# A nanobody at the surface of a UPF0033 protein

The starting design was a nanobody (VHH) modelled against a bacterial UPF0033 domain-containing protein, with its CDR3 loop paired along a target strand and its CDR2 loop resting nearby.

Target sequence: MAEIEIQATAVLDARGLLCPMPIVKIAKAMKGLEPGDVLRVLATDRGSIADVPAWAGSTGNVLLDWHQEGDALVFLLRKGGEG

Starting nanobody: DVQLVESGGGLVQPGGSLRLSCAASGFVASLDVEGWFRQAPGKEREFIGAIFLRGGTIYYAVSEKGRFTISRDNSKNTLYLQMNSLRPEDTAVYYCAANEDNIIPRGARAWDYWGQGTLVTVSS

Modelled complex:
């Protein structure tokens, strides 16, 4: 139902970047967020379909959803609680 | 350093339209995103929408979809906000903002550069 995701705390544009750069940018963006904040990520590298969920799981963050809009992959990530 | 200057505010009747401008000057080559916020009396600054300068993708707050349009003239380093079908609830000081990272934060505190604002009053 969310055609335009406005509930995200921030939007990161990582389109055109190749592995591992989308993950690097996601990690940097997360440092500027608080636990519970939601990051919407745009990417085009299809490796991100596997890499983003793996990164989230290994770092204590939550992949809420992902889908494709045209040529872009869109990930919704919630920053995990750290205390 | 970067300076942002908003213009185009004023008094307008309900249902009317205004176009706001934000001229950027100084070290503008370092900017990655530009956006619009507004602040109604007694309220926090509210995100309206923003543009990624590389690629031109625009994101809007859902409540502004369909009435407000963001555009940019890259040759003039000027960001625009076209506001249509204005309502008294749109009365606010409108601010231009910019960042040097390729991320659009919704919270005002995460933005580095701000203009001084331009007042829009929607009233009979």
């Amino acid at each position: 139902m969310a055609e335009i995701e406005i509930q995200a705390t921030a939007v990161l544009d990582a389109r055109g970047l190749l592995c591992p750069m989308p993950i690097v940018k996601i990690a940097k963006a997360m440092k500027g967020l608080e636990p519970g904040d939601v990051l919407r990520v745009l990417a085009t590298d299809r490796g991100s379909i596997a890499d983003v969920p793996a990164w989230a799981g290994s770092t204590g963050n939550v992949l809420l959803d992902w889908h494709q809009e045209g040529d872009a992959l869109v990930f919704l990530l919630r920053k995990g609680g750290e205390g | 350093d970067v300076q942002l200057v908003e213009s185009g505010g004023g008094l307008v009747q309900p249902g009317g339209s205004l176009r706001l401008s934000c001229a950027a000057s100084g070290f503008v080559a370092s900017l990655d995103v530009e956006g619009w916020f507004r602040q109604a009396p007694g309220k926090e600054r509210e995100f309206i929408g923003a543009i990624f300068l590389r690629g031109g993708t625009i994101y809007y707050a859902v409540s502004e979809k369909g009435r407000f349009t963001i555009s940019r003239d890259n040759s003039k380093n000027t960001l625009y906000l076209q506001m249509n079908s204005l309502r008294p609830e749109d009365t606010a000081v409108y601010y231009c903002a910019a960042n040097e990272d390729n991320i659009i934060p919704r919270g005002a505190r995460a933005w580095d550069y701000w203009g001084q604002g331009t007042l829009v009053t929607v009233s009979s």

Numbering runs sequentially along each chain, not by an antibody scheme. In CDR3, Asn102, Ile104 and Arg106 made backbone hydrogen bonds with target Asp13, Val11 and Thr9, respectively. Nanobody Ile103 lay against target Ala10, Leu12 and Ala29, and nanobody Asp101 formed a salt bridge with target Lys28. CDR2 contributed Phe52, Thr57 and Tyr59, while framework Val62 touched target Ile6.

All structures and binding outcomes here were computed, and none was measured.

## CDR2 and the target's Val11 to Arg15 stretch

Round 1 put arginine in place of nanobody Tyr59, whose ring rested on target Val11 and Arg40. The replacement was predicted to be severely damaging, and tyrosine stayed. No reliable binding arrangement emerged, perhaps because a positive charge now faced Arg40 and the ring covering Val11 was gone.

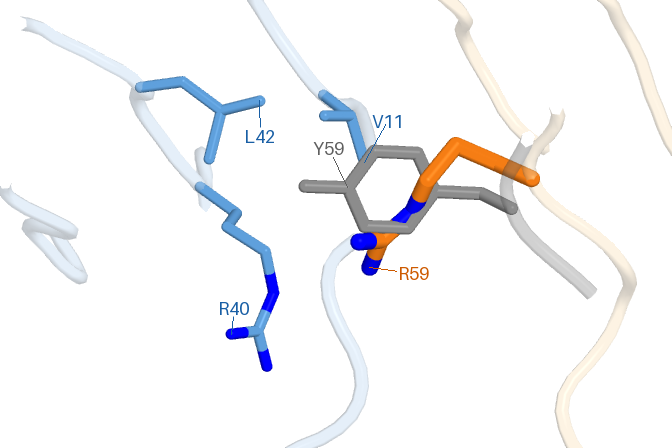
Arginine in place of Tyr59 near target Val11, Arg40 and Leu42, with the old side chain gray, the new one orange and target residues blue. Throughout, dashed lines are the polar contacts of just the one model drawn; the discussion ignores those that don't recur across predictions.

Round 2 tried asparagine in place of Phe52, which lay against target Val11 and Asp13. Expected affinity fell sharply, so phenylalanine remained. The complex could not be modelled with confidence; a small polar amide is probably a poor substitute for a broad hydrophobic ring.

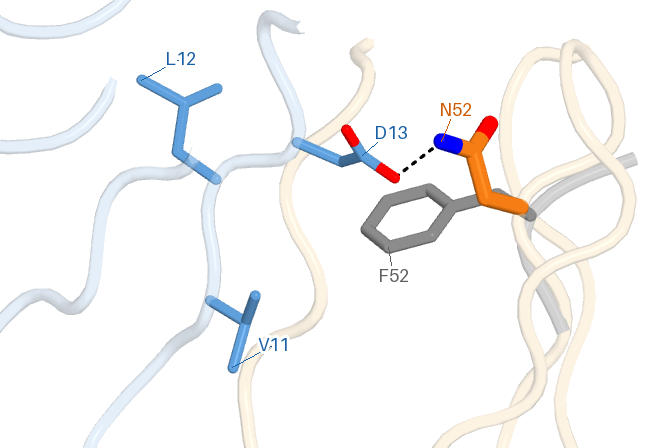
Asparagine in place of Phe52, beside target Val11, Leu12 and Asp13.

In round 3, aspartate took the place of Thr57, which hydrogen-bonded to target Arg15. This was predicted to be advantageous and became the running best. Asp57 formed a salt bridge with the same arginine, suggesting that a complementary charge suited it better than a neutral hydroxyl.

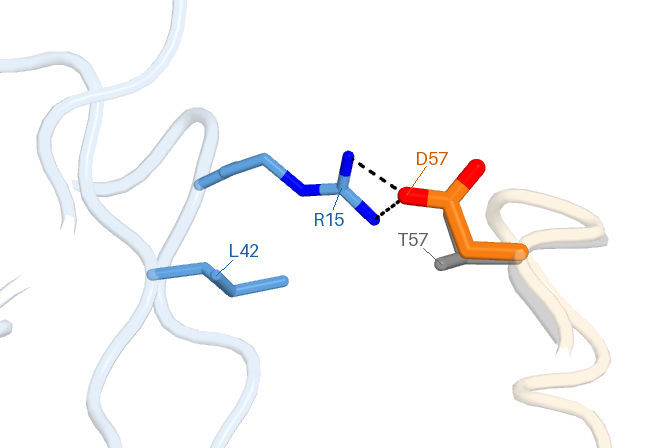
Aspartate in place of Thr57, with target Arg15 and Leu42.

## Both loops around target Asp13 and Arg15

Round 4 introduced histidine in place of Asn102, which hydrogen-bonded to the backbone of target Asp13 through both its main chain and its side chain. The replacement was expected to reduce affinity greatly and was dropped. The nanobody's placement became uncertain, possibly because the bulkier ring crowded the paired backbones.

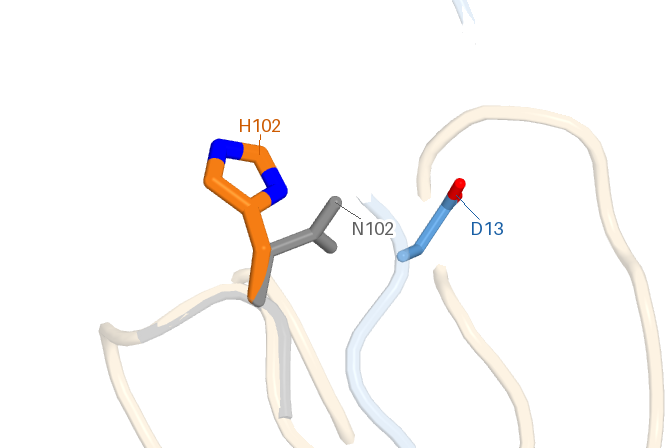
Histidine in place of Asn102, next to target Asp13.

Round 5 put tyrosine in place of Gly55, a CDR2 residue with no consistent target contact. A large gain in predicted affinity made this the running best. Tyr55 lay against target Arg15, although the side chain of nanobody Asn102 lost its hydrogen bond. Aromatic rings interact well with arginine's flat, charged end, which may explain the gain.

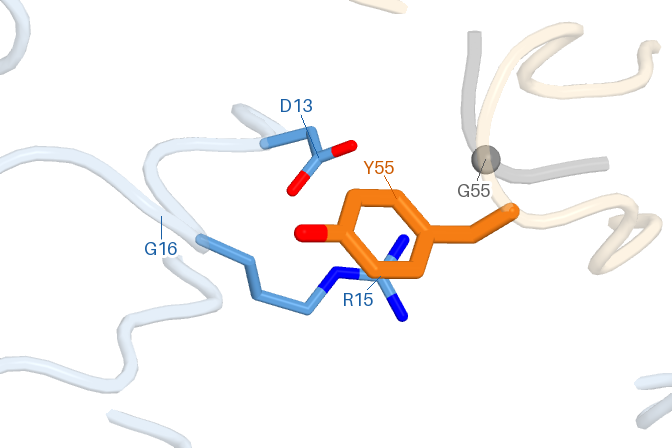
Tyrosine in place of Gly55, near target Asp13, Arg15 and Gly16.

Round 6 tested phenylalanine in place of Tyr55, the ring leaning on target Arg15. This was expected to reduce affinity, and tyrosine was kept. Phe55 still touched the arginine, so the contacts did not explain the loss, though the comparison pointed to a role for the hydroxyl.

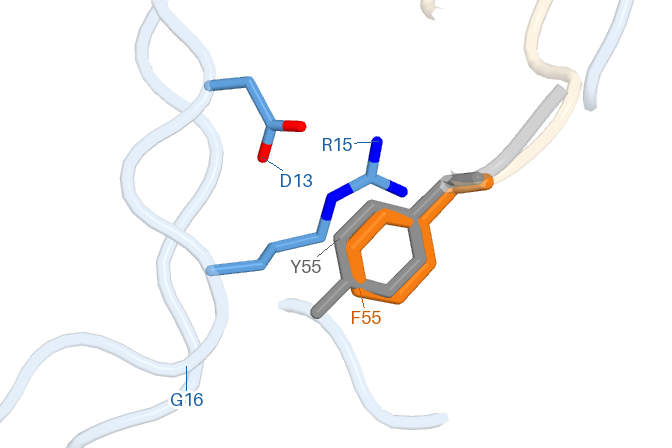
Phenylalanine in place of Tyr55, near target Asp13, Arg15 and Gly16.

Round 7 varied the same contact with target Arg15, using glutamine in place of Tyr55. It was predicted to be damaging and was set aside. Gln55 reached the arginine, and nanobody Asn102 regained its side-chain hydrogen bond, but these apparently did not make up for tyrosine's hydroxyl-bearing ring.

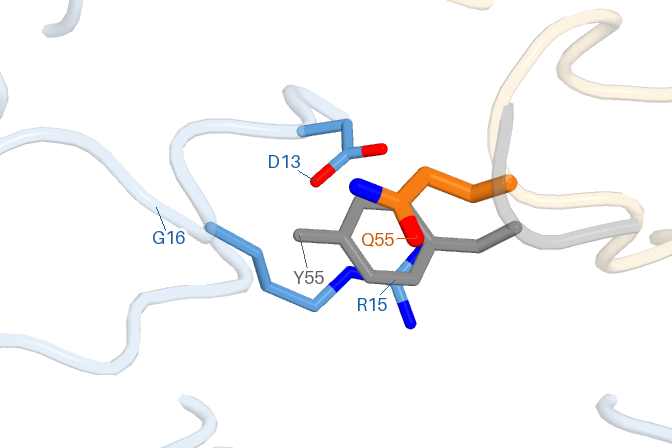
Glutamine in place of Tyr55, near target Asp13, Arg15 and Gly16.

In round 8, histidine stood in place of Phe52, which covered target Val11 and Asp13. Predicted affinity dropped steeply, leaving the running best unchanged. No dependable complex was obtained, hinting that a smaller, more polar ring was insufficient here.

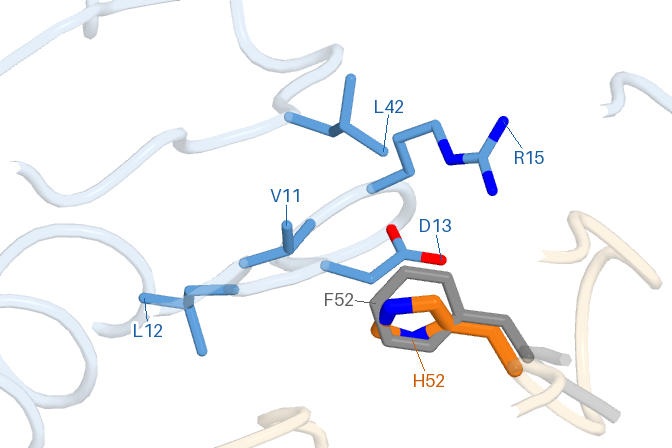
Histidine in place of Phe52, among target Val11, Leu12, Asp13, Arg15 and Leu42.

Round 9 put threonine in place of Phe52, over the same target Val11 and Asp13. It too was predicted to be severely damaging and was discarded. Again the binding geometry was unresolved. All three alternatives were smaller and more polar than phenylalanine, so size, hydrophobicity or both probably mattered.

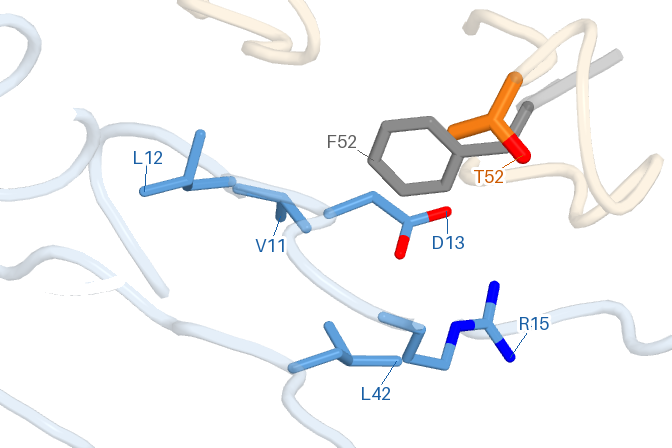
Threonine in place of Phe52, among target Val11, Leu12, Asp13, Arg15 and Leu42.

## The target's N-terminal strand

Round 10 tried valine in place of Ile58, which made backbone hydrogen bonds with target Ala2 and Ile4 and touched target Glu3. The replacement was predicted to be tolerated without benefit, so isoleucine stayed. Val58 had no persistent target contact, suggesting that these interactions near the chain's end contributed little.

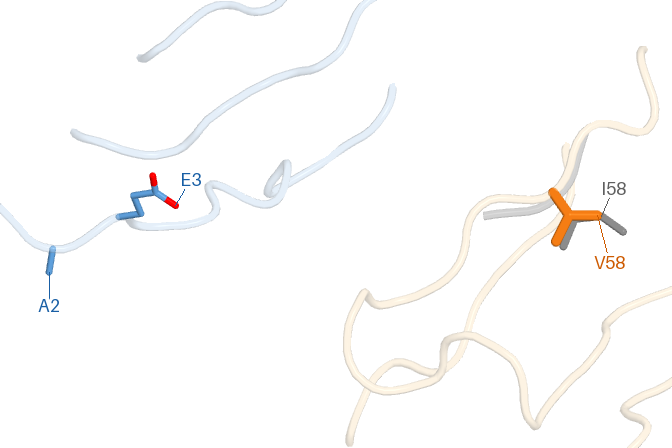
Valine in place of Ile58, with target Ala2 and Glu3.

## CDR3 near target Thr9 and Gly32 to Asp37

Round 11 introduced tyrosine in place of Gly107, which made no stable contact with the target. This was expected to enhance affinity and was carried forward. Tyr107 settled against target Thr9 and Asp37 and hydrogen-bonded to the latter, while nanobody Arg109 gained a salt bridge with target Glu34. The ring probably filled unused space and may have helped position the loop.

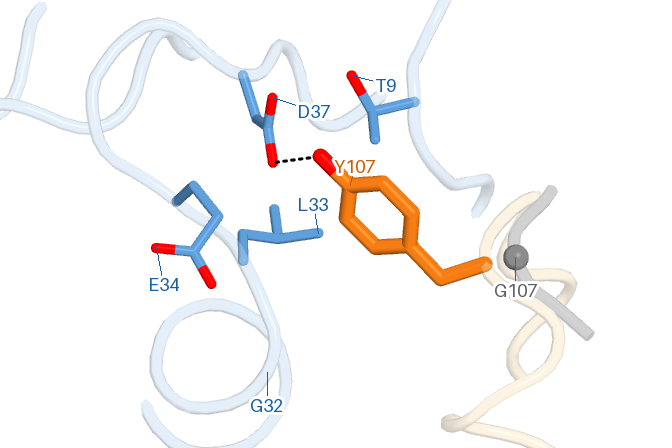
Tyrosine in place of Gly107, with target Thr9, Gly32, Leu33, Glu34 and Asp37.

Round 12 put serine in place of Pro105, which only grazed target Thr9 and Ala10. Predicted to be advantageous, it joined the running best. Serine made equally light contact, but its neighbours' contacts changed. Nanobody Tyr107 reached target Leu33, nanobody Arg109 hydrogen-bonded to the backbone of target Gly32, and nanobody Ile103 lost touch with target Leu12. Removing proline's constraint may have let the loop settle more favorably.

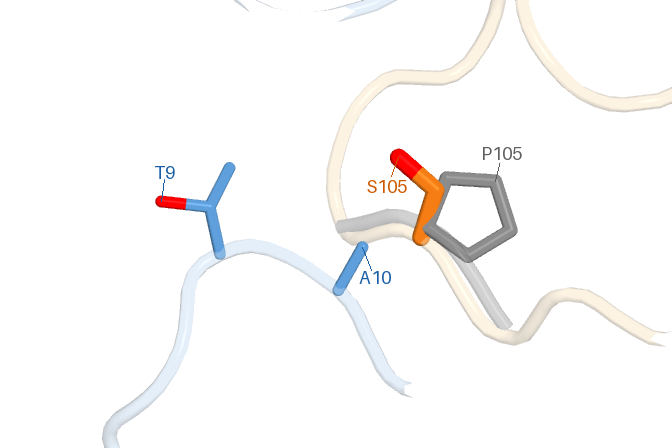
Serine in place of Pro105, beside target Thr9 and Ala10.

Round 13 tested arginine in place of Tyr107, which by then contacted target Thr9, Leu33, Glu34 and Asp37, with a hydrogen bond to Asp37. Expected affinity declined, and tyrosine was retained. Arg107 touched Glu34 and formed a salt bridge with Asp37, but the charge pair apparently could not repay the lost packing against Thr9 and Leu33.

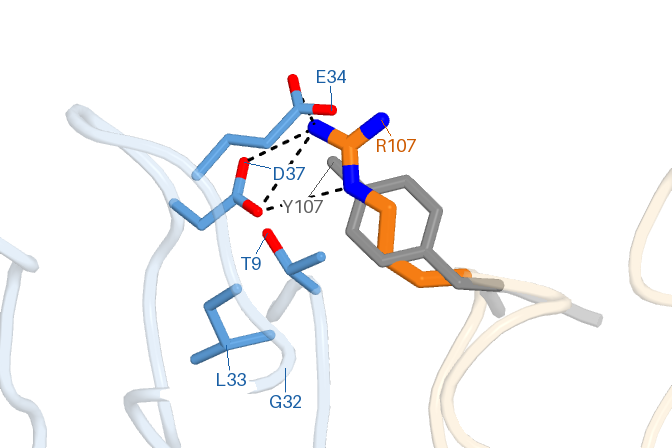
Arginine in place of Tyr107, with target Thr9, Gly32, Leu33, Glu34 and Asp37.

In round 14, histidine took the place of Arg109, which had a salt bridge to target Glu34 and a hydrogen bond to the backbone of target Gly32. Predicted affinity hardly moved, and arginine stayed. His109 simply rested against Gly32. The lost polar bonds may have been worth little, as is common where water competes for them.

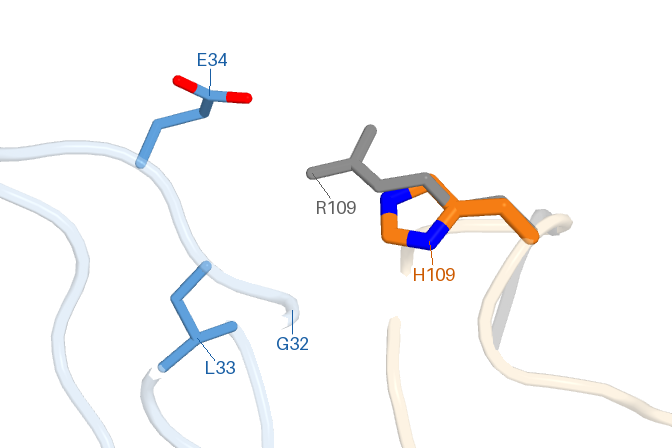
Histidine in place of Arg109, near target Gly32, Leu33 and Glu34.

## Backbone pairing at target Asp13 and Ile4

Round 15 put glycine in place of Asn102, which lay against target Asp13 and paired with its backbone. This was predicted to be tolerated, with no clear gain, and was not adopted. Gly102 preserved the backbone bond, and nanobody Asp101 gained a hydrogen bond from its backbone to target Lys25. Together with the histidine result, this suggested that the side chain was dispensable but room was limited.

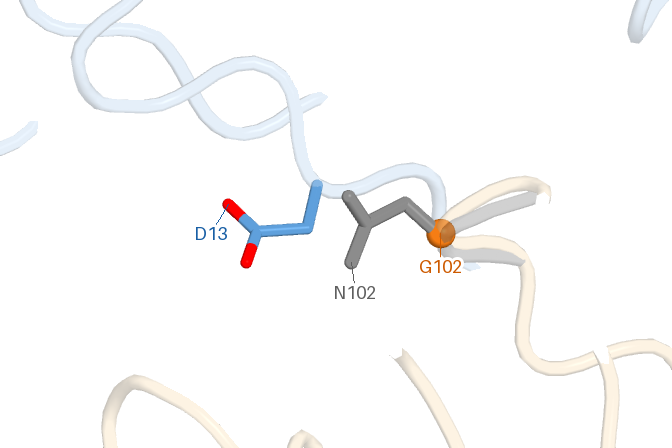
Glycine in place of Asn102, next to target Asp13.

Round 16 tried threonine in place of Ile58, whose contact at this stage was a backbone hydrogen bond with target Ile4. Affinity was expected to stay about the same, and the running best stood. Thr58 kept that bond, and nanobody Val62 gained contact with target Gln7. As with valine, the exact side chain seemed to matter little.

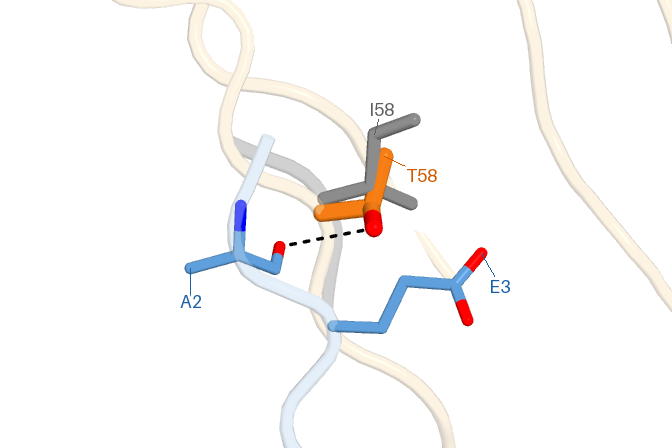
Threonine in place of Ile58, with target Ala2 and Glu3.

## The whole interface

The best design overall came from round 12 and carried Asp57, Tyr55, Tyr107 and Ser105. Its interface was modelled with confidence, and its predicted affinity was far above that of the start.

Final nanobody: DVQLVESGGGLVQPGGSLRLSCAASGFVASLDVEGWFRQAPGKEREFIGAIFLRYGDIYYAVSEKGRFTISRDNSKNTLYLQMNSLRPEDTAVYYCAANEDNIISRYARAWDYWGQGTLVTVSS

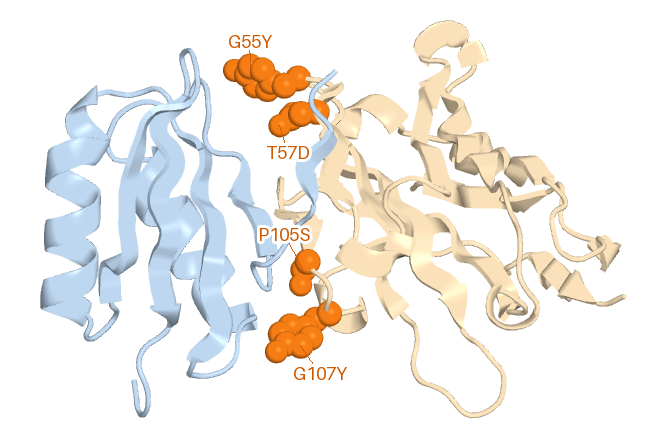
The final complex, with the target pale blue, the nanobody pale orange and side chains that differ from the start as orange spheres.

For this target, the predictions favored backbone pairing in two places: nanobody residues 102, 104 and 106 along target Thr9 to Asp13, and nanobody Ile58 and Tyr60 along target Ile4 to Ile6. Nanobody Asp101 and Ile103 added a salt bridge and hydrophobic contact, though neither was varied.

Around that pairing, the predictions favored phenylalanine at 52 and tyrosine at 59 over target Val11, with tyrosine at 55 and aspartate at 57 engaging target Arg15. In CDR3, they preferred tyrosine at 107 against target Thr9, Leu33 and Asp37, and serine over proline at 105. Nanobody positions 58 and 109 tolerated the alternatives tried. The predictions argued against smaller polar residues at 52, arginine at 59 or 107, phenylalanine or glutamine instead of tyrosine at 55, and a bulky histidine at 102.